# Variants of a minibinder against bacterial small ribosomal subunit protein bS16

Target, bS16: MSVRVRLKRLGKKKSPFYRVVVANSRAPRDGKTIEEIGIYDPQQDPVLFEVKKDRVEHWISVGAELSDPIQRLLGNAGIVPKKERKSTNQGVARKDIKEKSEN

Starting binder: SEEDENLEEILLIMIIYELAVQKGKKPSKSEVRLRIRELEERARKAKSRKIRRIIYKFIRALRKYLRTGVLSERIYRLVKEFFEELAAQ

The predicted pose of the binder on its target:
């Protein structure tokens, strides 16, 4: 089963907010979610963006899909490692060699 | 739907910069250029003219950042406009 992290819009027309959820990749956008793991509420001052770090780590460990913007958001929030050109590959033995998958 | 997925990706990009403004961060210029290109492509796919206009205003704010190094707080207003237009659909 393939799952992914996505935003689910909630609230009313005048006060929308979003829940960060894990859902089956095949589920419709408005369909069932497996778990609610965070919130994005732009009506707050300051803007509310909170995600449960341990739940994100769990779902990543079991193969959940993250789109590039989601990865960026979570990396900037310190919830997942920041995605760098090649930096997070701990590399076997801490290689200092400039290893790149330069295509 | 493809339209809904397109709009969600646009929103996610907008949130990146909304939070950057809030935290006083300076995103890398290369990333901003990448996001501008992505936003341009997604704007052309958006079906609502009002949505496209908001996206182009957002792109303009990012281009201003490339010139000035200051990420404008009007980004908050643009994200709110985007939400209001989505709710009106």

All structures and binding effects described here were computed with a model rather than measured.

## R35→D

Predicted binding to the target after R35→D improved greatly. On binder helix 2, R35 had formed a salt bridge with target D68 but sat close to the like charge of target R72. D35 instead bridged to target R72 and R85, and binder L34 came to rest against R85. Turning repulsion into attraction at this basic patch probably explained the gain. The variant became the incumbent.

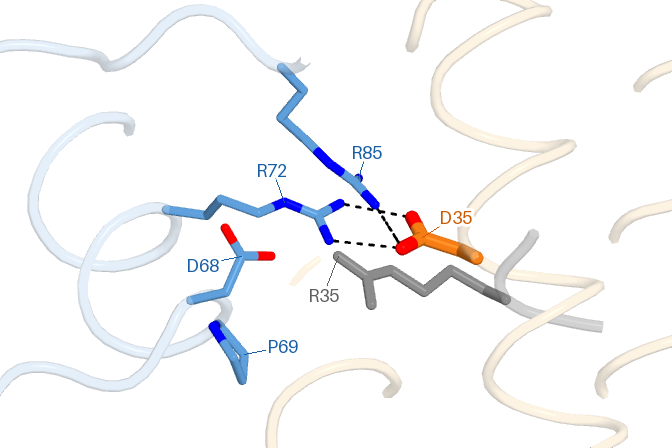
R35→D near target D68, R72 and R85, with the old side chain gray, the new one orange and target residues blue. Here and below, any dashes link polar atoms that lie close in one sampled model; the text counts only contacts that most of the models share.

## D4→E, E8→K, I15→N and Y17→W

With D4→E, E8→K, I15→N and Y17→W, all on helix 1, modelled binding was far weaker than in the incumbent. Binder E8 had hydrogen-bonded to the backbone of target L7, and I15 had nestled against target Y40 and L73. The variant could not be placed reliably, so its contacts were unknown. A polar residue at a hydrophobic site and a lysine near target arginines were both plausible liabilities.

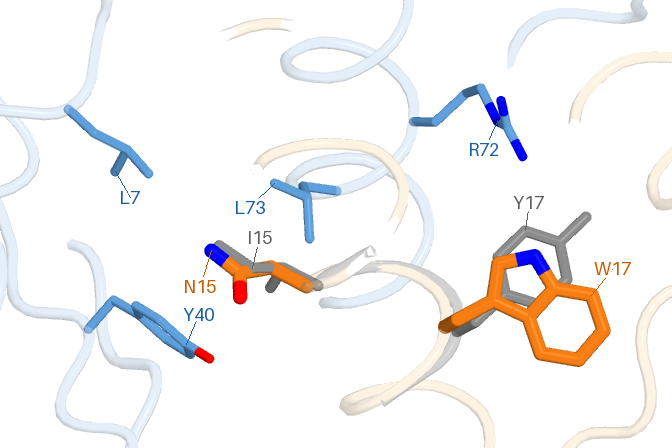
I15→N and Y17→W laid onto the incumbent's pose, with target L7, Y40, R72 and L73.

## L12→M and E31→Q

L12→M and E31→Q together yielded a much looser predicted binder. On helix 1, M12 kept the leucine's contacts with target L7, P69 and I70 and also reached L73. On helix 2, Q31 still touched target R72 but lost the salt bridge to it, and both Q31 and binder L34 parted from target R85. The missing charge may have mattered, though the methionine's share could not be separated.

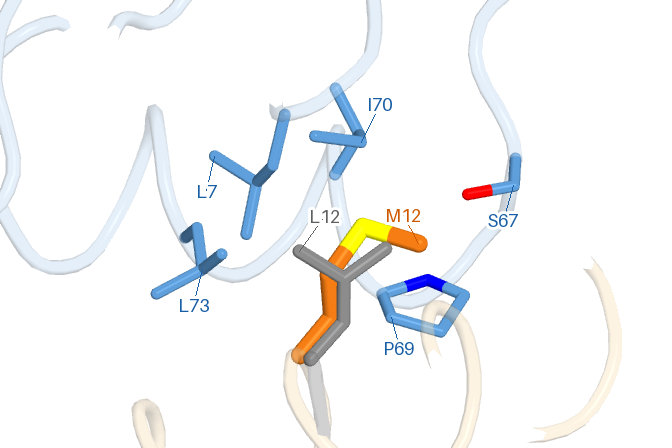
L12→M among target L7, P69, I70 and L73.

## E31→Q and L86→F

For E31→Q with L86→F, the model expected binding to fall. F86, on helix 4, found a contact with target R29. Q31 again gave up the salt bridge to target R72, while binder Q31, L34 and D35 all lost hold of target R85. The repeat suggested that an acid at position 31 helped keep helix 2 against these arginines.

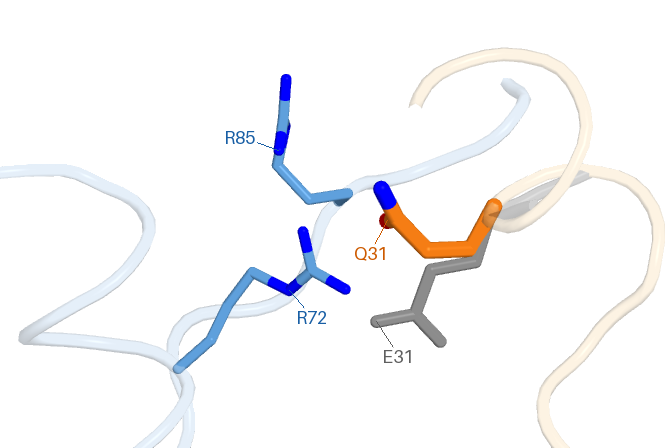
E31→Q beside target R72 and R85.

## D4→S

Against the target, the D4→S variant was predicted to perform on par with the incumbent. Near the start of helix 1, serine lay against target R29 as aspartate had, and added a hydrogen bond to it. Either small polar residue seemed acceptable, and the edit was not carried forward.

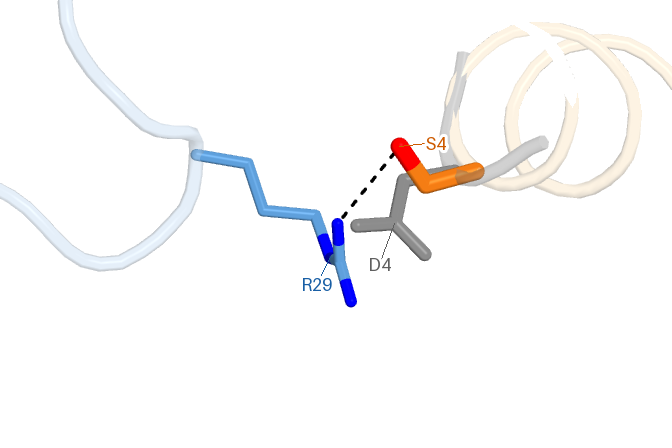
D4→S next to target R29.

## E8→R and E9→Q

Computed binding after E8→R and E9→Q was sharply reduced. Binder R8 kept the hydrogen bond to the backbone of target L7 and paired with target D30, but brought positive charge close to target R29. Q9 leaned on target P69, while further along helix 1, I16 and L19 lost target P69 and V47, respectively. Repulsion may have unsettled the helix, consistent with the earlier variant containing K8.

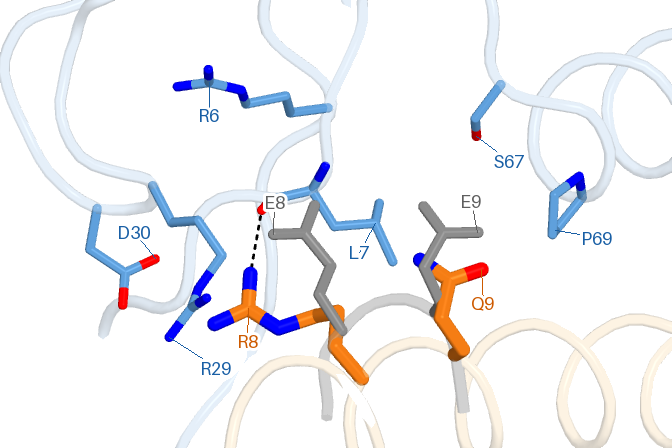
E8→R and E9→Q with target L7, R29, D30 and P69.

## I15→T, Y17→E, L19→G and K23→E

In the variant carrying I15→T, Y17→E, L19→G and K23→E, predicted binding was far weaker than in the incumbent, and the model settled on no reliable arrangement. Binder Y17 and K23 had only grazed the target, whereas I15 had covered target Y40 and L73, and L19 target V47 and F49. Stripping that hydrophobic surface from helix 1 was a likely cause, and glycine may also have loosened the helix.

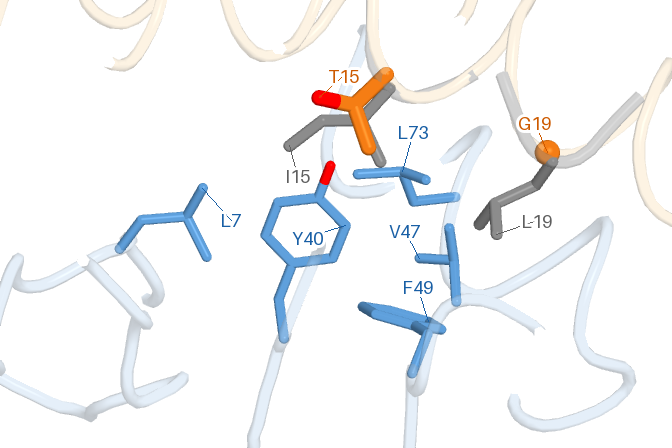
I15→T and L19→G laid onto the incumbent's pose, with target Y40, V47, F49 and L73.

## E18→L and F83→M

E18→L and F83→M, applied to the incumbent, yielded a looser binder in the model. On helix 1, L18 still met target V47 but could not replace the glutamate's hydrogen bond to target Y40. On helix 4, M83 kept target Y18 and P42 and exchanged Y40 for P16. Both edits thus withdrew from target Y40, which may have outweighed new contacts elsewhere, such as a salt bridge from binder E5 to target R4.

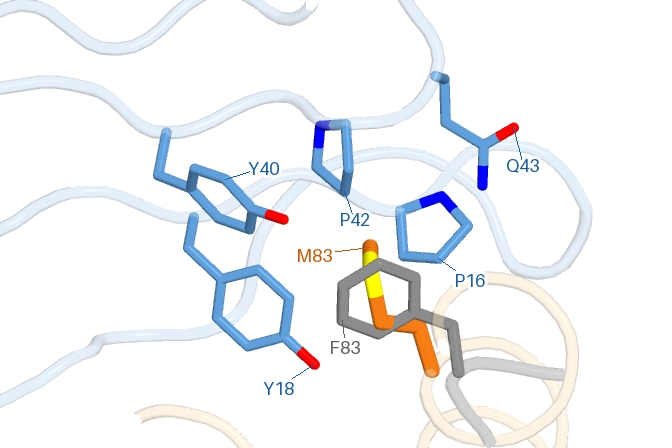
F83→M among target P16, Y18, Y40 and P42.

## K23→H

For K23→H, the model expected binding to hold. At the end of helix 1, lysine had only brushed target N76, and histidine made no lasting contact. Binder Y76 gained a contact with target V47 without evident benefit. Position 23 appeared peripheral, and the incumbent stayed.

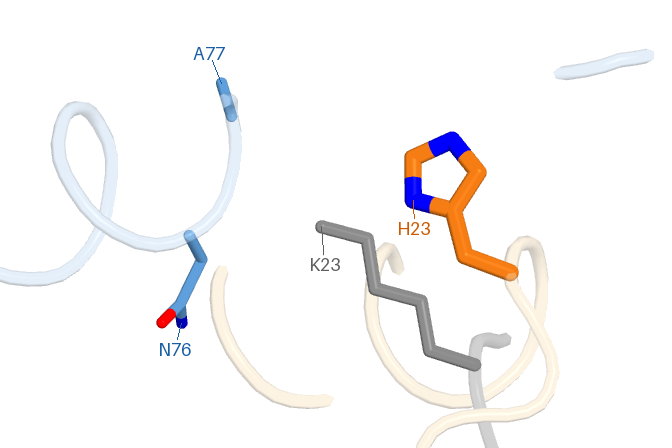
K23→H near target N76 and A77.

## L19→P and A88→N

The variant with L19→P and A88→N performed far worse than the incumbent in the prediction. N88, on helix 4, gained a hydrogen bond to target K13, but P19 lost the leucine's contacts with target V47 and F49, and binder E18 also left V47. Proline lacks a backbone amide hydrogen, so it may have distorted helix 1 besides removing a hydrophobic anchor.

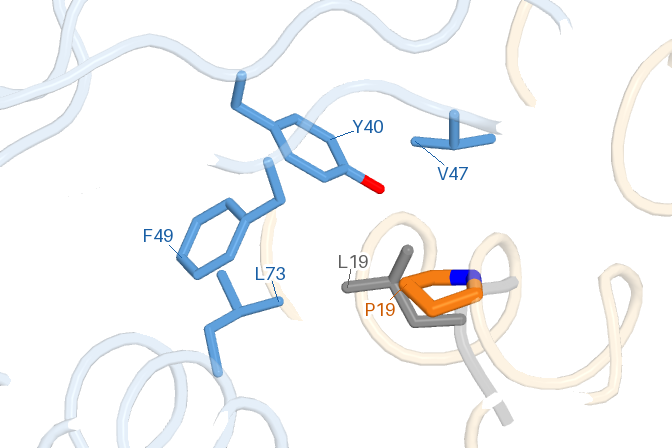
L19→P with target Y40, V47, F49 and L73.

## L11→P and F83→P

Predicted binding after L11→P and F83→P improved. P11, on helix 1, lost the leucine's contact with target Y18. P83 gave up the phenyl ring's contacts with target Y18, Y40 and P42, and its backbone hydrogen-bonded to target R9. Binder E8 traded its bond to target L7 for a salt bridge with target R6, and binder L12 reached target L73.

The contacts did not fully explain a gain from prolines in helices, though less bulk at position 83 may have let the binder seat differently. This variant became the incumbent.

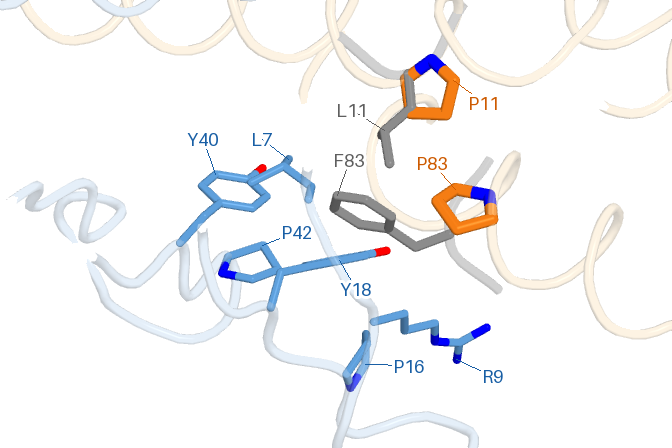
F83→P and L11→P with target R9, Y18, Y40 and P42.

## E9→M, I16→W, L34→K and R37→S

With E9→M, I16→W, L34→K and R37→S, modelled binding was far weaker than in the new incumbent. M9 and S37 lost hydrogen bonds to target S67 and T88, respectively. W16 stayed against target R72 and L73 but left P69, and K34 put a positive side chain against target R85. Lost polar bonds, crowding at helix 1 and repulsion at helix 2 could each have contributed.

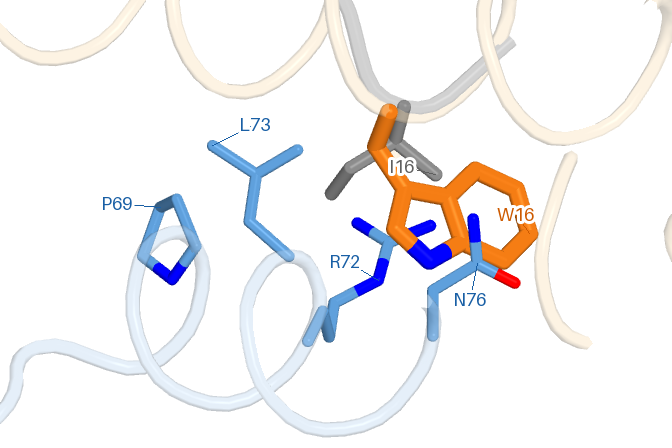
I16→W beside target P69, R72, L73 and N76.

## E9→D, P11→L, E18→Q and P83→A

E9→D, P11→L, E18→Q and P83→A together yielded a tighter predicted binder. The restored L11 lay against target L7 and Y18. A83 fitted against target Y18 and P42, with its backbone hydrogen-bonded to that tyrosine. Q18 preserved the glutamate's contacts with target Y40 and V47, while the shorter D9 lost the bond to target S67.

Binder D4 and E5 also gained salt bridges to target R9 and R4, and binder Y76 a hydrogen bond to target D45. No single edit could be credited, and all four were carried forward in the new incumbent.

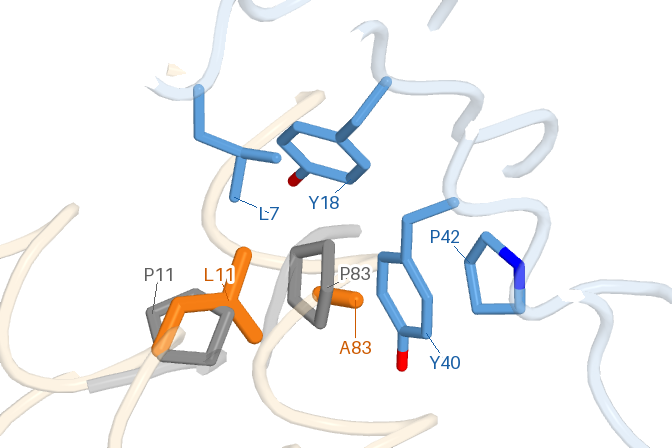
P83→A and P11→L with target L7, Y18, Y40 and P42, the previous binder laid onto the new pose.

## Q18→L, Q22→M, Y76→W and A83→I

For Q18→L, Q22→M, Y76→W and A83→I, the model expected binding to fall steeply. Each edit removed hydrogen bonding: L18 to target Y40, M22 to the backbone of target V47, W76 to that backbone and target D45, and I83 to target Y18. Nonpolar contacts remained but apparently could not compensate, suggesting that this region needed polar partners as well as hydrophobic cover.

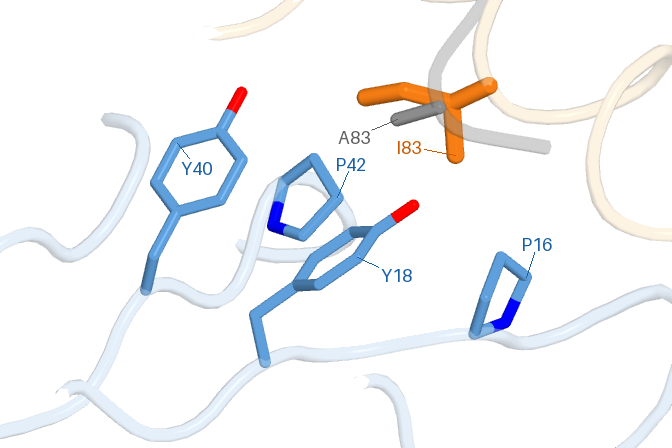
A83→I among target P16, Y18, Y40 and P42.

## A83→F

Against the target, the A83→F variant was predicted to perform far worse than the incumbent. The ring touched target P16, Y18 and P42, but the backbone hydrogen bond to Y18 disappeared, and binder D4 and L86 both lost target R9. This lone edit isolated the preference for alanine over phenylalanine. A large side chain probably kept the helix 4 backbone from approaching closely.

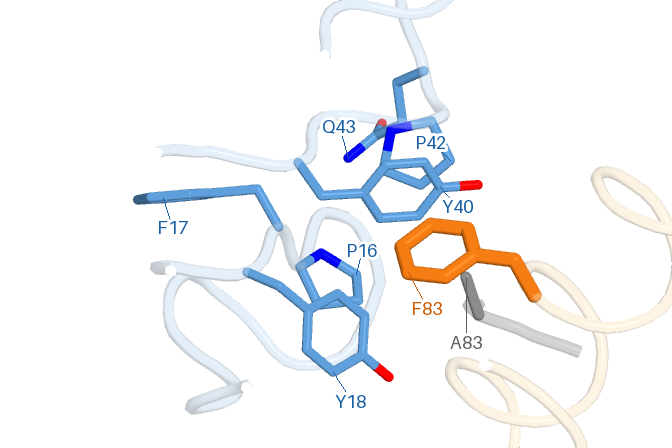
A83→F among target P16, Y18, Y40 and P42.

## I15→V, Q22→S, E31→V and D35→E

Computed binding after I15→V, Q22→S, E31→V and D35→E was reduced. V15 retained target Y40 and L73, and V31 rested on target R85, where the incumbent's glutamate had been only marginally engaged. The shorter S22 lost the hydrogen bond to the backbone of target V47, and E35 bridged to target R72 but no longer R85. Those polar losses offered a plausible explanation, though neither was tested alone.

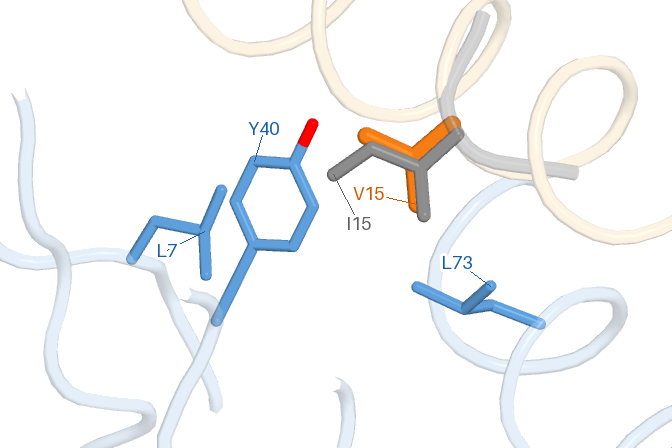
I15→V with target L7, Y40 and L73.

## S30→Y

In the S30→Y variant, predicted binding was about as strong as in the incumbent. On helix 2, serine had made no persistent contact, whereas tyrosine reached target S87 and D96. Added contact with this C-terminal stretch seemed to be worth little, and the edit was not kept.

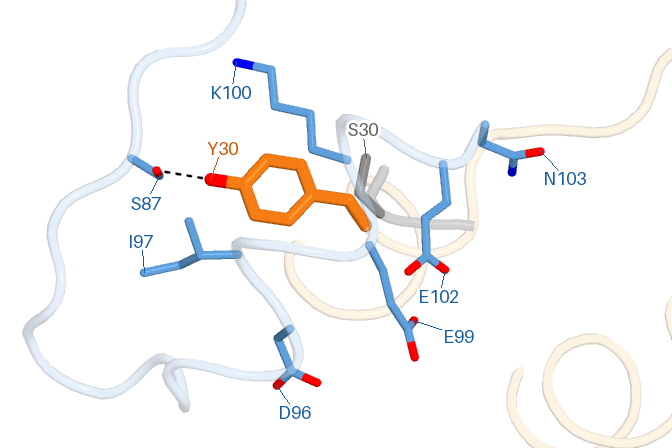
S30→Y near target S87 and D96.

## S30→Q and E31→D

S30→Q and E31→D yielded a binder that the model rated about equal to the incumbent. Q30 only skimmed target S87, while D31 formed a salt bridge and a backbone hydrogen bond with target R85. An acid suited that neighbor chemically, but the new contacts brought no clear advantage, and the incumbent stayed.

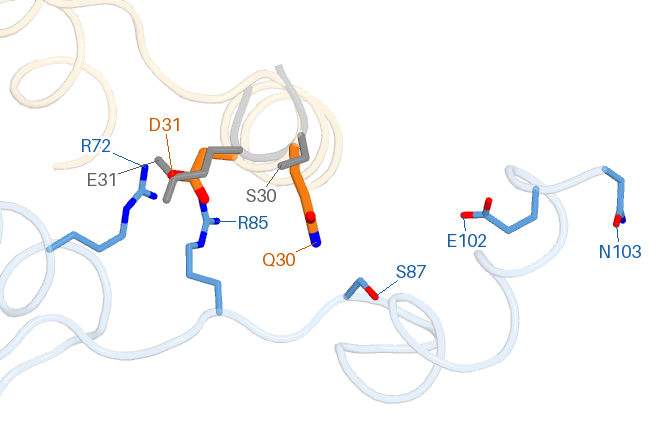
E31→D and S30→Q with target R72, R85 and S87.

## The resulting design: E9→D, E18→Q, R35→D and F83→A

The best design overall was the variant made by E9→D, P11→L, E18→Q and P83→A, which also inherited R35→D. Its predicted binding was far better than the starting binder's, and its interface was modelled with confidence.

Final binder: SEEDENLEDILLIMIIYQLAVQKGKKPSKSEVRLDIRELEERARKAKSRKIRRIIYKFIRALRKYLRTGVLSERIYRLVKEFAEELAAQ

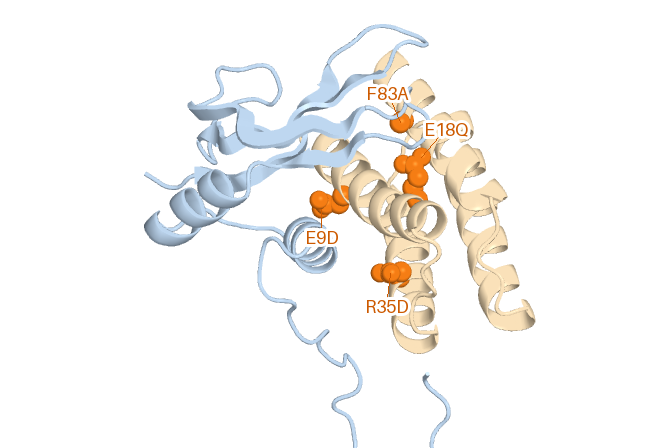
The final complex, with the target pale blue, the binder pale orange and side chains that differ from the start as orange spheres.

## What the predictions favored

Binder helix 1 carried the hydrophobic center, with aliphatic L11, L12, I15, I16 and L19 facing a target surface that included L7, Y18, Y40, F49 and L73. Acids at binder positions 4, 5 and 8 met target arginines, although serine was tolerated at 4. At the other end, the favored designs kept hydrogen-bonding side chains at 18, 22 and 76, facing target Y40, D45 and the V47 backbone.

The clearest preferences came from single edits: aspartate over arginine at binder position 35, opposite target R72 and R85, and alanine over phenylalanine at 83, against target Y18 and P42.

Less certainly, because the edits came in groups, the predictions argued against positive charge at binder positions 8 and 34, polar residues at 15, glycine or proline at 19, removal of the acid at 31, and nonpolar replacements at 18 and 22.